Scientist: A tyrosine sits on one helix of this site, among small hydrophobic residues and flanked by arginines. The target is a helicase-associated protein from Arthrobacter sp., possibly a single domain of it.

Target: MDRWLRRAPDAEWVLMYRLGLSRKRIAELVRVHPALIGYHLVIARRQHPGLEAEHQTAAGAAAVPHPSPTDLARMEEVIAWVSGEGRLPEDPAGDRGERSMARWLSARRREAAEGTLDPAYSSGLSRVPGWLENRREVEDEARWHHRLAQLAAYRAEGNDWPR

The starting minibinder, 79 residues long, is our initial parent sequence: SVNFSESEKRRIEAILREVLAEHGIELSNKGIEILFQMFKHLKGMLPKATWEQVAREVVDIALEDGGEVIKDLKAVKDD

In silico complex, binder last:
């Protein structure tokens, strides 16, 4: 029996394709010529007739383009900035470059909250401690706790609830 | 894994170019080298097939699904 028939195509490359990644994107991620990825995918489609439908469904559901080399370079720029400054970029307080990075990072936070963040971003941004934390959310939490304490003090004085 | 001498590799590459020529296709030397890697893999899966049979199947695979594989191979240029 030809044992290669059971191990070809590469199972991880086929999984990446089923999850919606294009042939060229897979090639970039695994550093293999795209023609070789394509060869594996032809064999995979012969073995699994539903593979292309699964790919198209996953690719359509992801609607958001996978990060380009330019997109990944932007991520590395943000990582380098945080490493050098020792803090996260801030939108209202920074110069144009810092505000741009803050907006970029906010977009990635929204994607993470929605469950649509590309794995390349989640992997890369893991090098930035606390990048998911939103300073405004922390400030809002503090204001809420302060107001709650005020209401508790008001009631402790024998007053009824305001309003 | 299947290994070939340099003289065997040159003979296989000649067969691959001949099969490609039947389809009106010409590849760079680097493109042929990539196609040869596919040949090695497929020959290992089909040990009883002749070199010509494996070469024809490799080219058929490269042309399958709208020819995306052959398109990528055509884009490969020599140094």
């Amino acid at each position: 029996m030809d044992r290669w028939l059971r191990r070809a195509p590469d199972a991880e490359w086929v999984l990446m394709y089923r999850l919606g990644l294009s042939r060229k994107r897979i090639a970039e991620l695994v550093r293999v010529h795209p023609a070789l990825i394509g060869y594996h995918l032809v064999i995979a489609r012969r073995q699994h007739p539903g593979l292309e439908a699964e790919h198209q469904t996953a690719a359509g559901a992801a609607a958001v383009p996978h990060p380009s080399p330019t997109d990944l370079a932007r991520m590395e720029e943000v990582i380098a900035w945080v490493s050098g400054e020792g803090r996260l970029p801030e939108d209202p307080a920074g110069d144009r470059g810092e505000r741009s990075m803050a907006r970029w990072l906010s977009a990635r936070r929204r994607e993470a909250a929605e469950g649509t963040l590309d794995p390349a971003y989640s992997s890369g941004l893991s090098r930035v401690p606390g990048w998911l934390e939103n300073r405004r959310e922390v400030e809002d939490e503090a204001r809420w706790h302060h107001r709650l304490a005020q209401l508790a003090a008001y009631r402790a004085e024998g007053n009824d609830w305001p309003r | 894994s299947v290994n070939f001498s340099e003289s065997e590799k040159r003979r296989i590459e000649a067969i691959l170019r001949e099969v490609l020529a039947e389809h009106g296709i010409e590849l760079s030397n680097k493109g042929i080298e990539i196609l040869f890697q596919m040949f090695k893999h497929l020959k290992g899966m089909l040990p009883k097939a002749t070199w010509e049979q494996v070469a024809r199947e490799v080219v058929d695979i490269a042309l399958e699904d709208g020819g995306e594989v052959i398109k990528d191979l055509k884009a490969v240029k020599d140094d």

Colleague: That tyrosine is the target's Y39. All the structures and binding effects we discuss come from computer prediction, not laboratory measurement.

Scientist: The binder's D72, on helix 4, forms a salt bridge with the target's R23 and rests against its P34 and A35. Would D72N hold the target more firmly?

Colleague: No, far less firmly, by prediction, and no reliable pose emerges. Asparagine keeps the shape but drops the charge, so pairing with R23 probably matters.

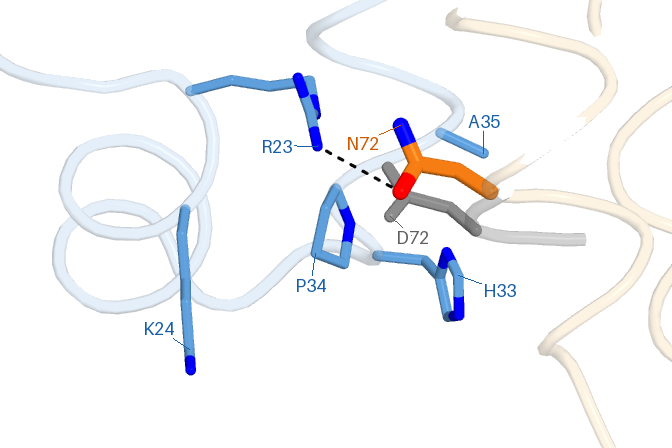
D72N near the target's R23, P34 and A35, with the old side chain gray, the new one orange and target residues blue. Each close-up shows one of several predicted models, with close polar atoms joined by dashes; the description keeps to bonds found in a majority of the models.

Scientist: The binder's H41, on helix 2, lies against the target's Y39 and hydrogen-bonds to it. Is the H41W variant a poorer binder than the parent sequence?

Colleague: Yes, much poorer in the model, with its placement uncertain. Tryptophan may be too bulky here.

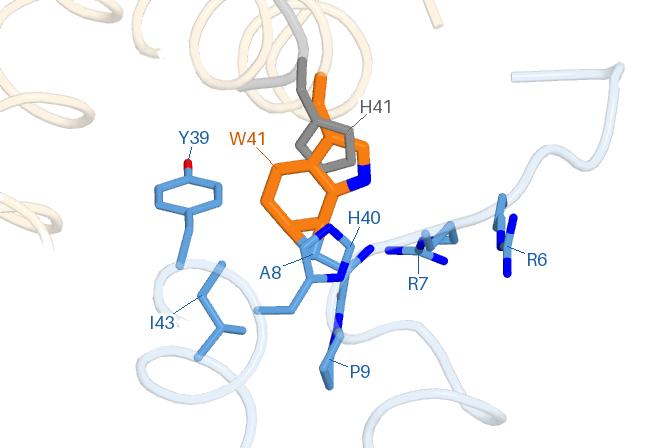
H41W with the target's R7, A8 and Y39.

Scientist: The binder's loop residue D65 touches the target's R45 and forms a salt bridge with it. Does D65A weaken the interaction?

Colleague: Yes, the predicted interaction weakens greatly, leaving no dependable pose. Alanine cannot offer the arginine a countercharge, which is the likely cause.

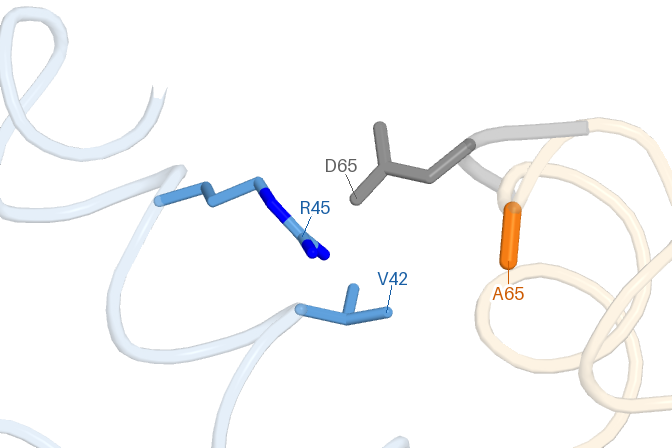
D65A overlaid on the earlier pose, beside the target's V42 and R45.

Scientist: On the binder, I34 in helix 2 contacts the target's H33 and L36, while loop residue E64 touches the target's V42 and pairs with its R46. Does I34Q with E64Y weaken or strengthen the association?

Colleague: It weakens it sharply in the prediction, and the docking is unresolved. Lost hydrophobic packing or an awkward new ring could be responsible; this variant cannot separate them.

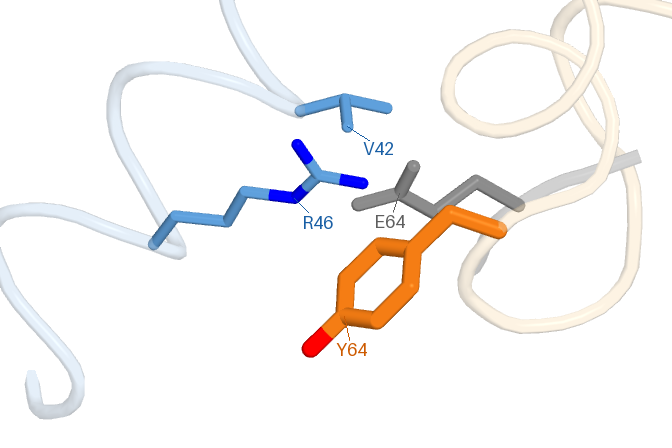
E64Y near the target's V42 and R46.

Scientist: The binder's L73, on helix 4, sits against the target's A35. Would binding be better or worse after L73N?

Colleague: Far worse, the model suggests, with no settled arrangement. A polar amide is probably a poor partner for alanine's methyl group.

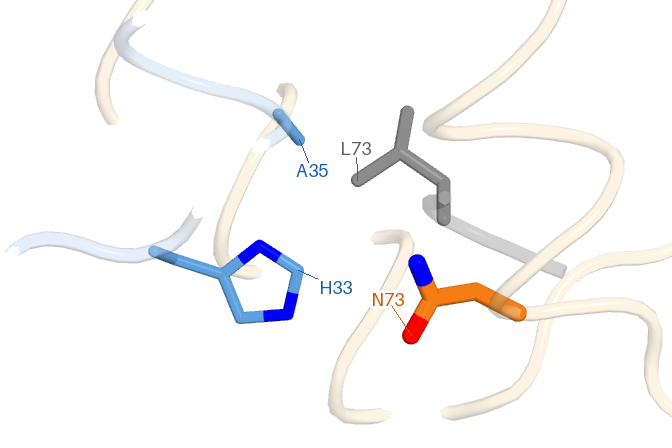
L73N overlaid on the earlier pose, near the target's H33 and A35.

Scientist: The binder's M38, on helix 2, covers the target's A35, L36 and Y39, and H41 hydrogen-bonds to that tyrosine. What is the expected effect of M38W with H41F?

Colleague: They are expected to diminish binding greatly, and no trustworthy pose results. Tryptophan may crowd the patch, and phenylalanine cannot make histidine's hydrogen bond, but neither edit can be blamed alone.

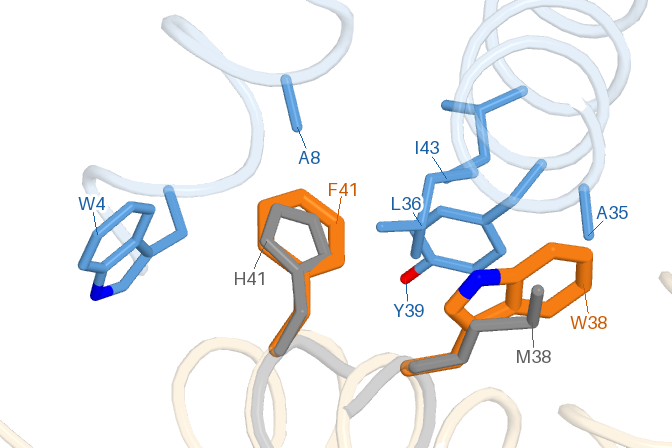
M38W and H41F overlaid on the earlier pose, with the target's A35, L36 and Y39.

Scientist: Back to the binder's L73, against the target's A35. Would L73F give a firmer hold?

Colleague: No, the predicted hold is far looser, and the pose is uncertain. Since asparagine also fares badly, the position seems to need leucine's shape as well as its hydrophobicity.

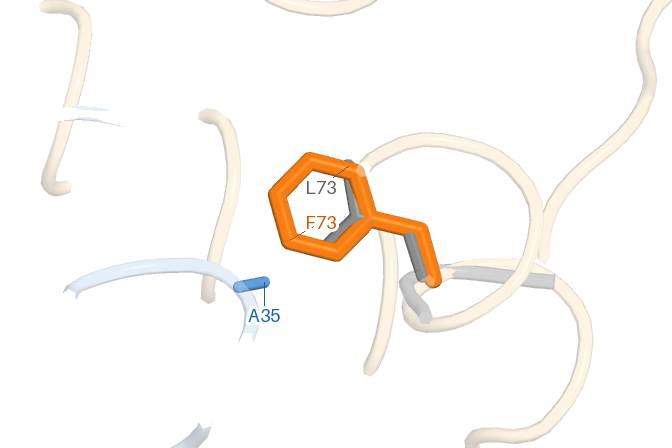
L73F overlaid on the earlier pose, beside the target's A35.

Scientist: The binder's K40, on helix 2, has no consistent target contact; its E64 meets the target's V42 and R46. Is the variant with K40R and E64A a poorer binder?

Colleague: No, it is predicted to bind better, and becomes the parent sequence. The binder's R40 also lacks a consistent contact, and its A64 keeps touching V42 without the salt bridge. Its E68 now also packs against the target's R23. The acid at 64 looks dispensable, though neither edit can take sole credit.

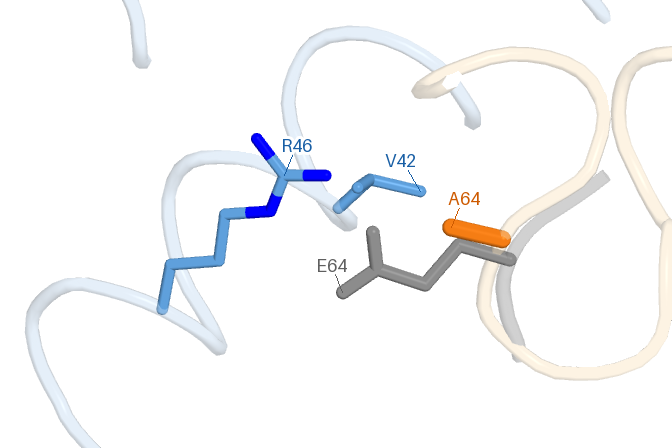
E64A with the target's V42 and R46.

Scientist: The binder's E57, on helix 3, forms a salt bridge with the target's R46. Does E57D weaken the interaction?

Colleague: No, the modelled interaction tightens, so this edit joins the parent sequence. The shorter D57 has no lasting target contact, while the binder's D65 gains a bridge to R46. Shortening the acid may free that arginine for a better-placed partner.

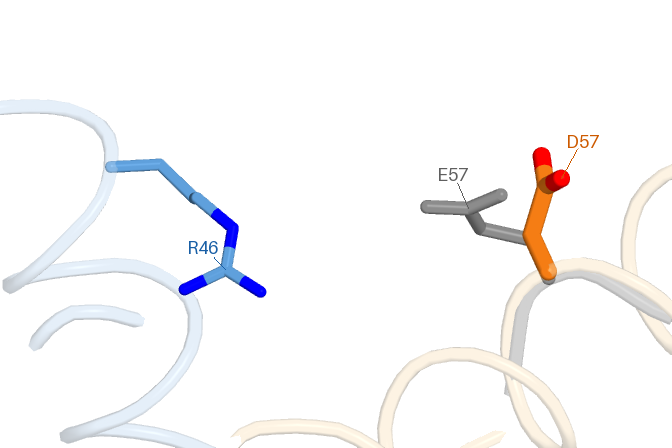
E57D and the target's R46.

Scientist: The binder's E68 and D72, on helix 4, both pair with the target's R23, and D72 also touches its A35. Does E68L with D72S weaken or strengthen the association?

Colleague: It weakens it severely, by prediction, with no credible pose. Removing both acidic partners of R23 is the probable reason, though their shares are unknown.

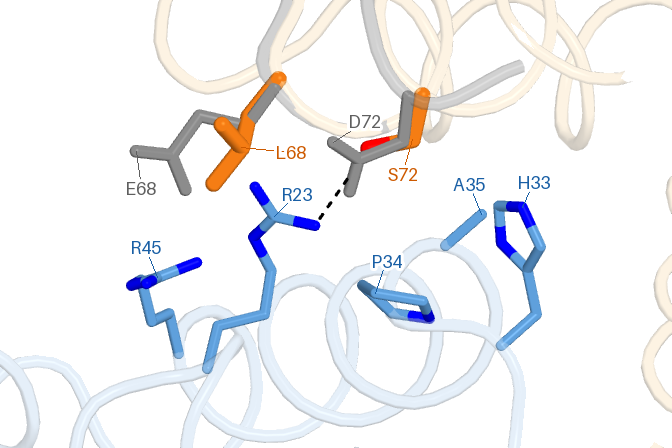
E68L and D72S near the target's R23, P34 and A35.

Scientist: The binder's D65 now touches the target's V42 and bridges to its R45 and R46, while D72 still meets R23 and A35. Is binding better or worse after D65A with D72N?

Colleague: Much worse in the model, which cannot place the binder with confidence. Each edit was damaging alone, and the improved parent sequence apparently cannot absorb the loss of both charges.

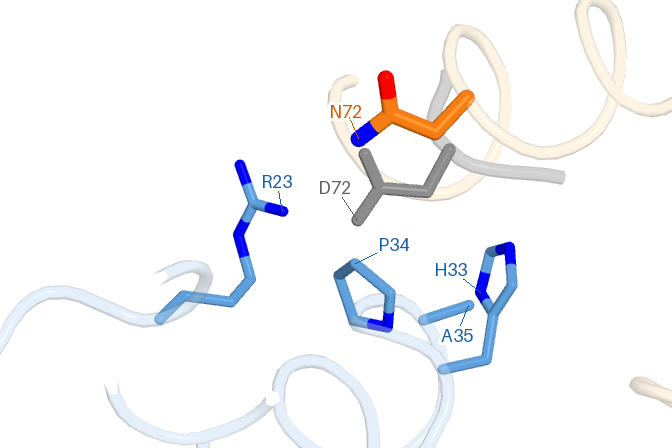
D72N overlaid on the earlier pose, near the target's R23, P34 and A35.

Scientist: The binder's H41 now lies against the target's R7, A8 and Y39, hydrogen-bonding to the tyrosine. What should H41N do?

Colleague: It is expected to enhance binding, and enters the parent sequence. N41 keeps both interactions with Y39 and adds hydrogen bonds to the target's backbone at R6 and A8. The binder's Q37 also gains contact with the target's W4. A compact amide seems to fit beside this loop where larger rings may not.

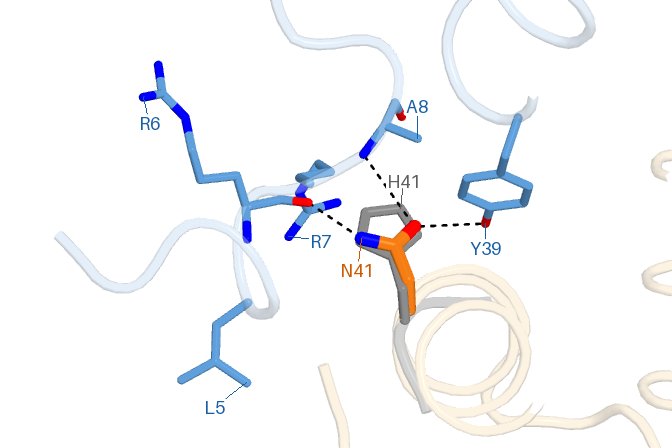
H41N with the target's R6, A8 and Y39.

Scientist: The binder's D60, on helix 3, has no regular contact with the target. Would D60E make the hold firmer?

Colleague: No, the computed hold is about as firm, so the parent sequence stays. E60 finds no steady partner either, which probably explains why the extra length matters little.

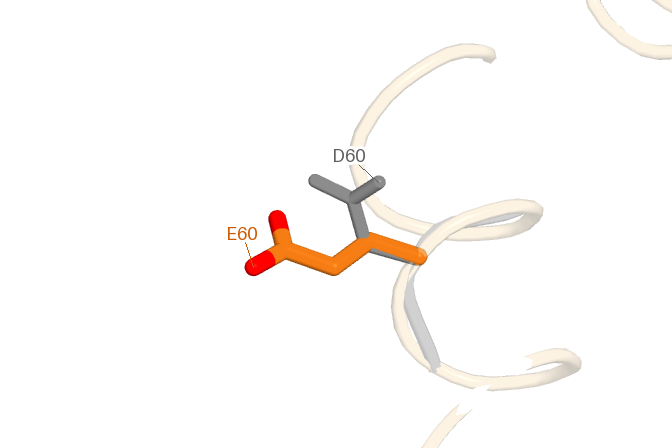
D60E, with no target residue near enough to draw.

Scientist: The binder's L42, on helix 2, makes a backbone hydrogen bond to the target's Y39. Is the L42V variant a poorer binder?

Colleague: Yes, far poorer as modelled. The valine packs against Y39 without that bond. The binder's I34 gains the target's L36, but its S1 loses packing with the target's L5, and its M45 loses R7 and A8. Valine's branching near the backbone may disturb the helix and pull it from the target's loop.

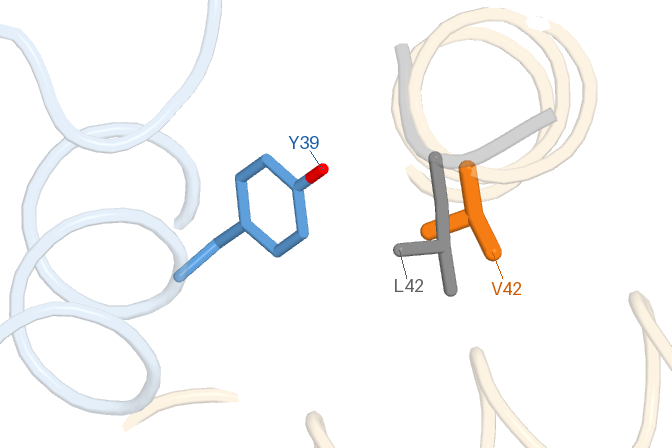
L42V beside the target's Y39.

Scientist: The binder's S1, at its N-terminus, touches the target's L5 and hydrogen-bonds to its backbone; D60 still has no regular partner. Does S1D with D60E weaken the interaction?

Colleague: No, the predicted interaction is essentially unaffected, and neither edit is kept. The binder's D1 still touches L5 without the hydrogen bond, and E60 stays unengaged. That bond probably contributes little.

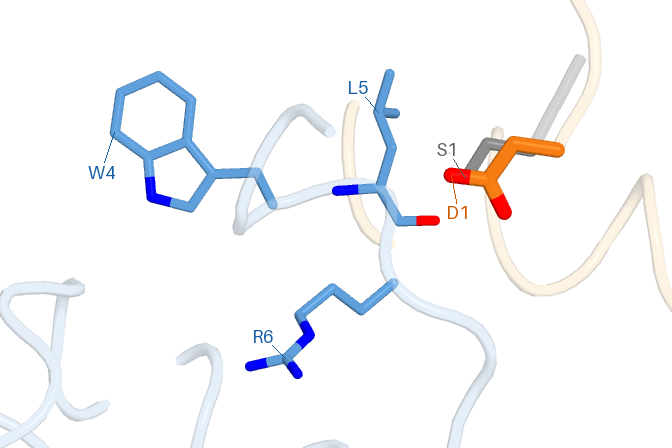
S1D near the target's W4, L5 and R6.

Scientist: The binder's D72 still pairs with the target's R23 and rests on its P34 and A35. Does D72H weaken or strengthen the association?

Colleague: It weakens it greatly in the prediction, leaving the pose in doubt. Histidine, like asparagine and serine, lacks the negative charge that R23 appears to need.

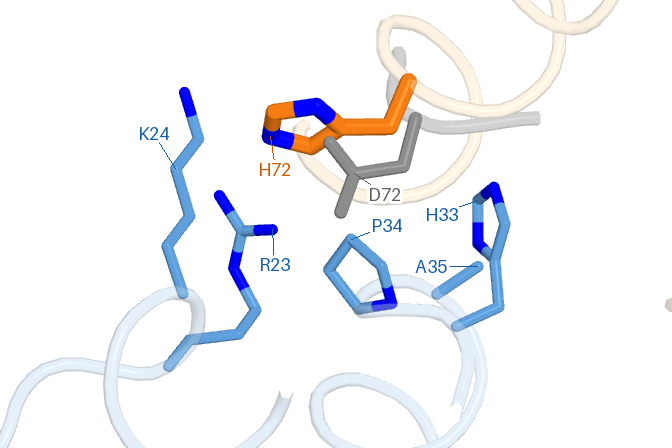
D72H overlaid on the earlier pose, near the target's R23, P34 and A35.

Scientist: Which design comes out best overall?

Colleague: The one carrying K40R, H41N, E57D and E64A. It is predicted to bind far better than the start, with a confidently modelled interface.

Its sequence is: SVNFSESEKRRIEAILREVLAEHGIELSNKGIEILFQMFRNLKGMLPKATWEQVARDVVDIALADGGEVIKDLKAVKDD

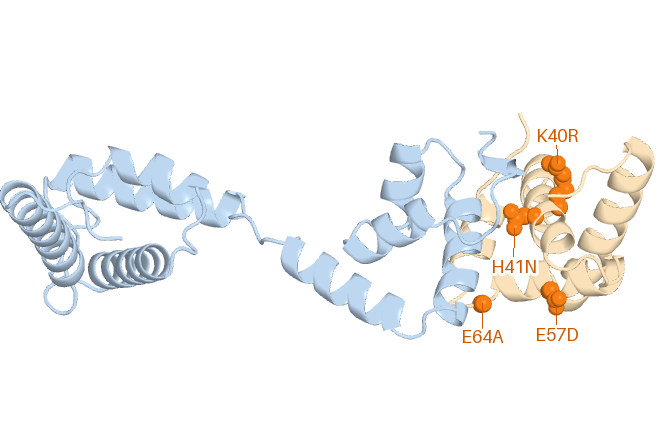
The final complex, with the target pale blue, the binder pale orange and the side chains changed from the start as orange spheres.

Scientist: What does this target want from a binder?

Colleague: The predictions favor well-placed acids: the binder's D72, joined by E68, facing the target's R23, and its D65 facing R45 and R46. Not every salt bridge is needed, as a shorter acid suits binder position 57 and alanine serves at 64.

Around the target's Y39, they favor a small polar residue at binder position 41 that can also bond to the nearby loop's backbone, with leucine at 42. Leucine at 73 suits the target's A35. The binder's I34, M38 and I61 supply further hydrophobic packing, though none is tested alone.

They argue against removing the charge at binder positions 65 or 72, bulky aromatics at 41 or 73, a polar amide at 73, and valine at 42.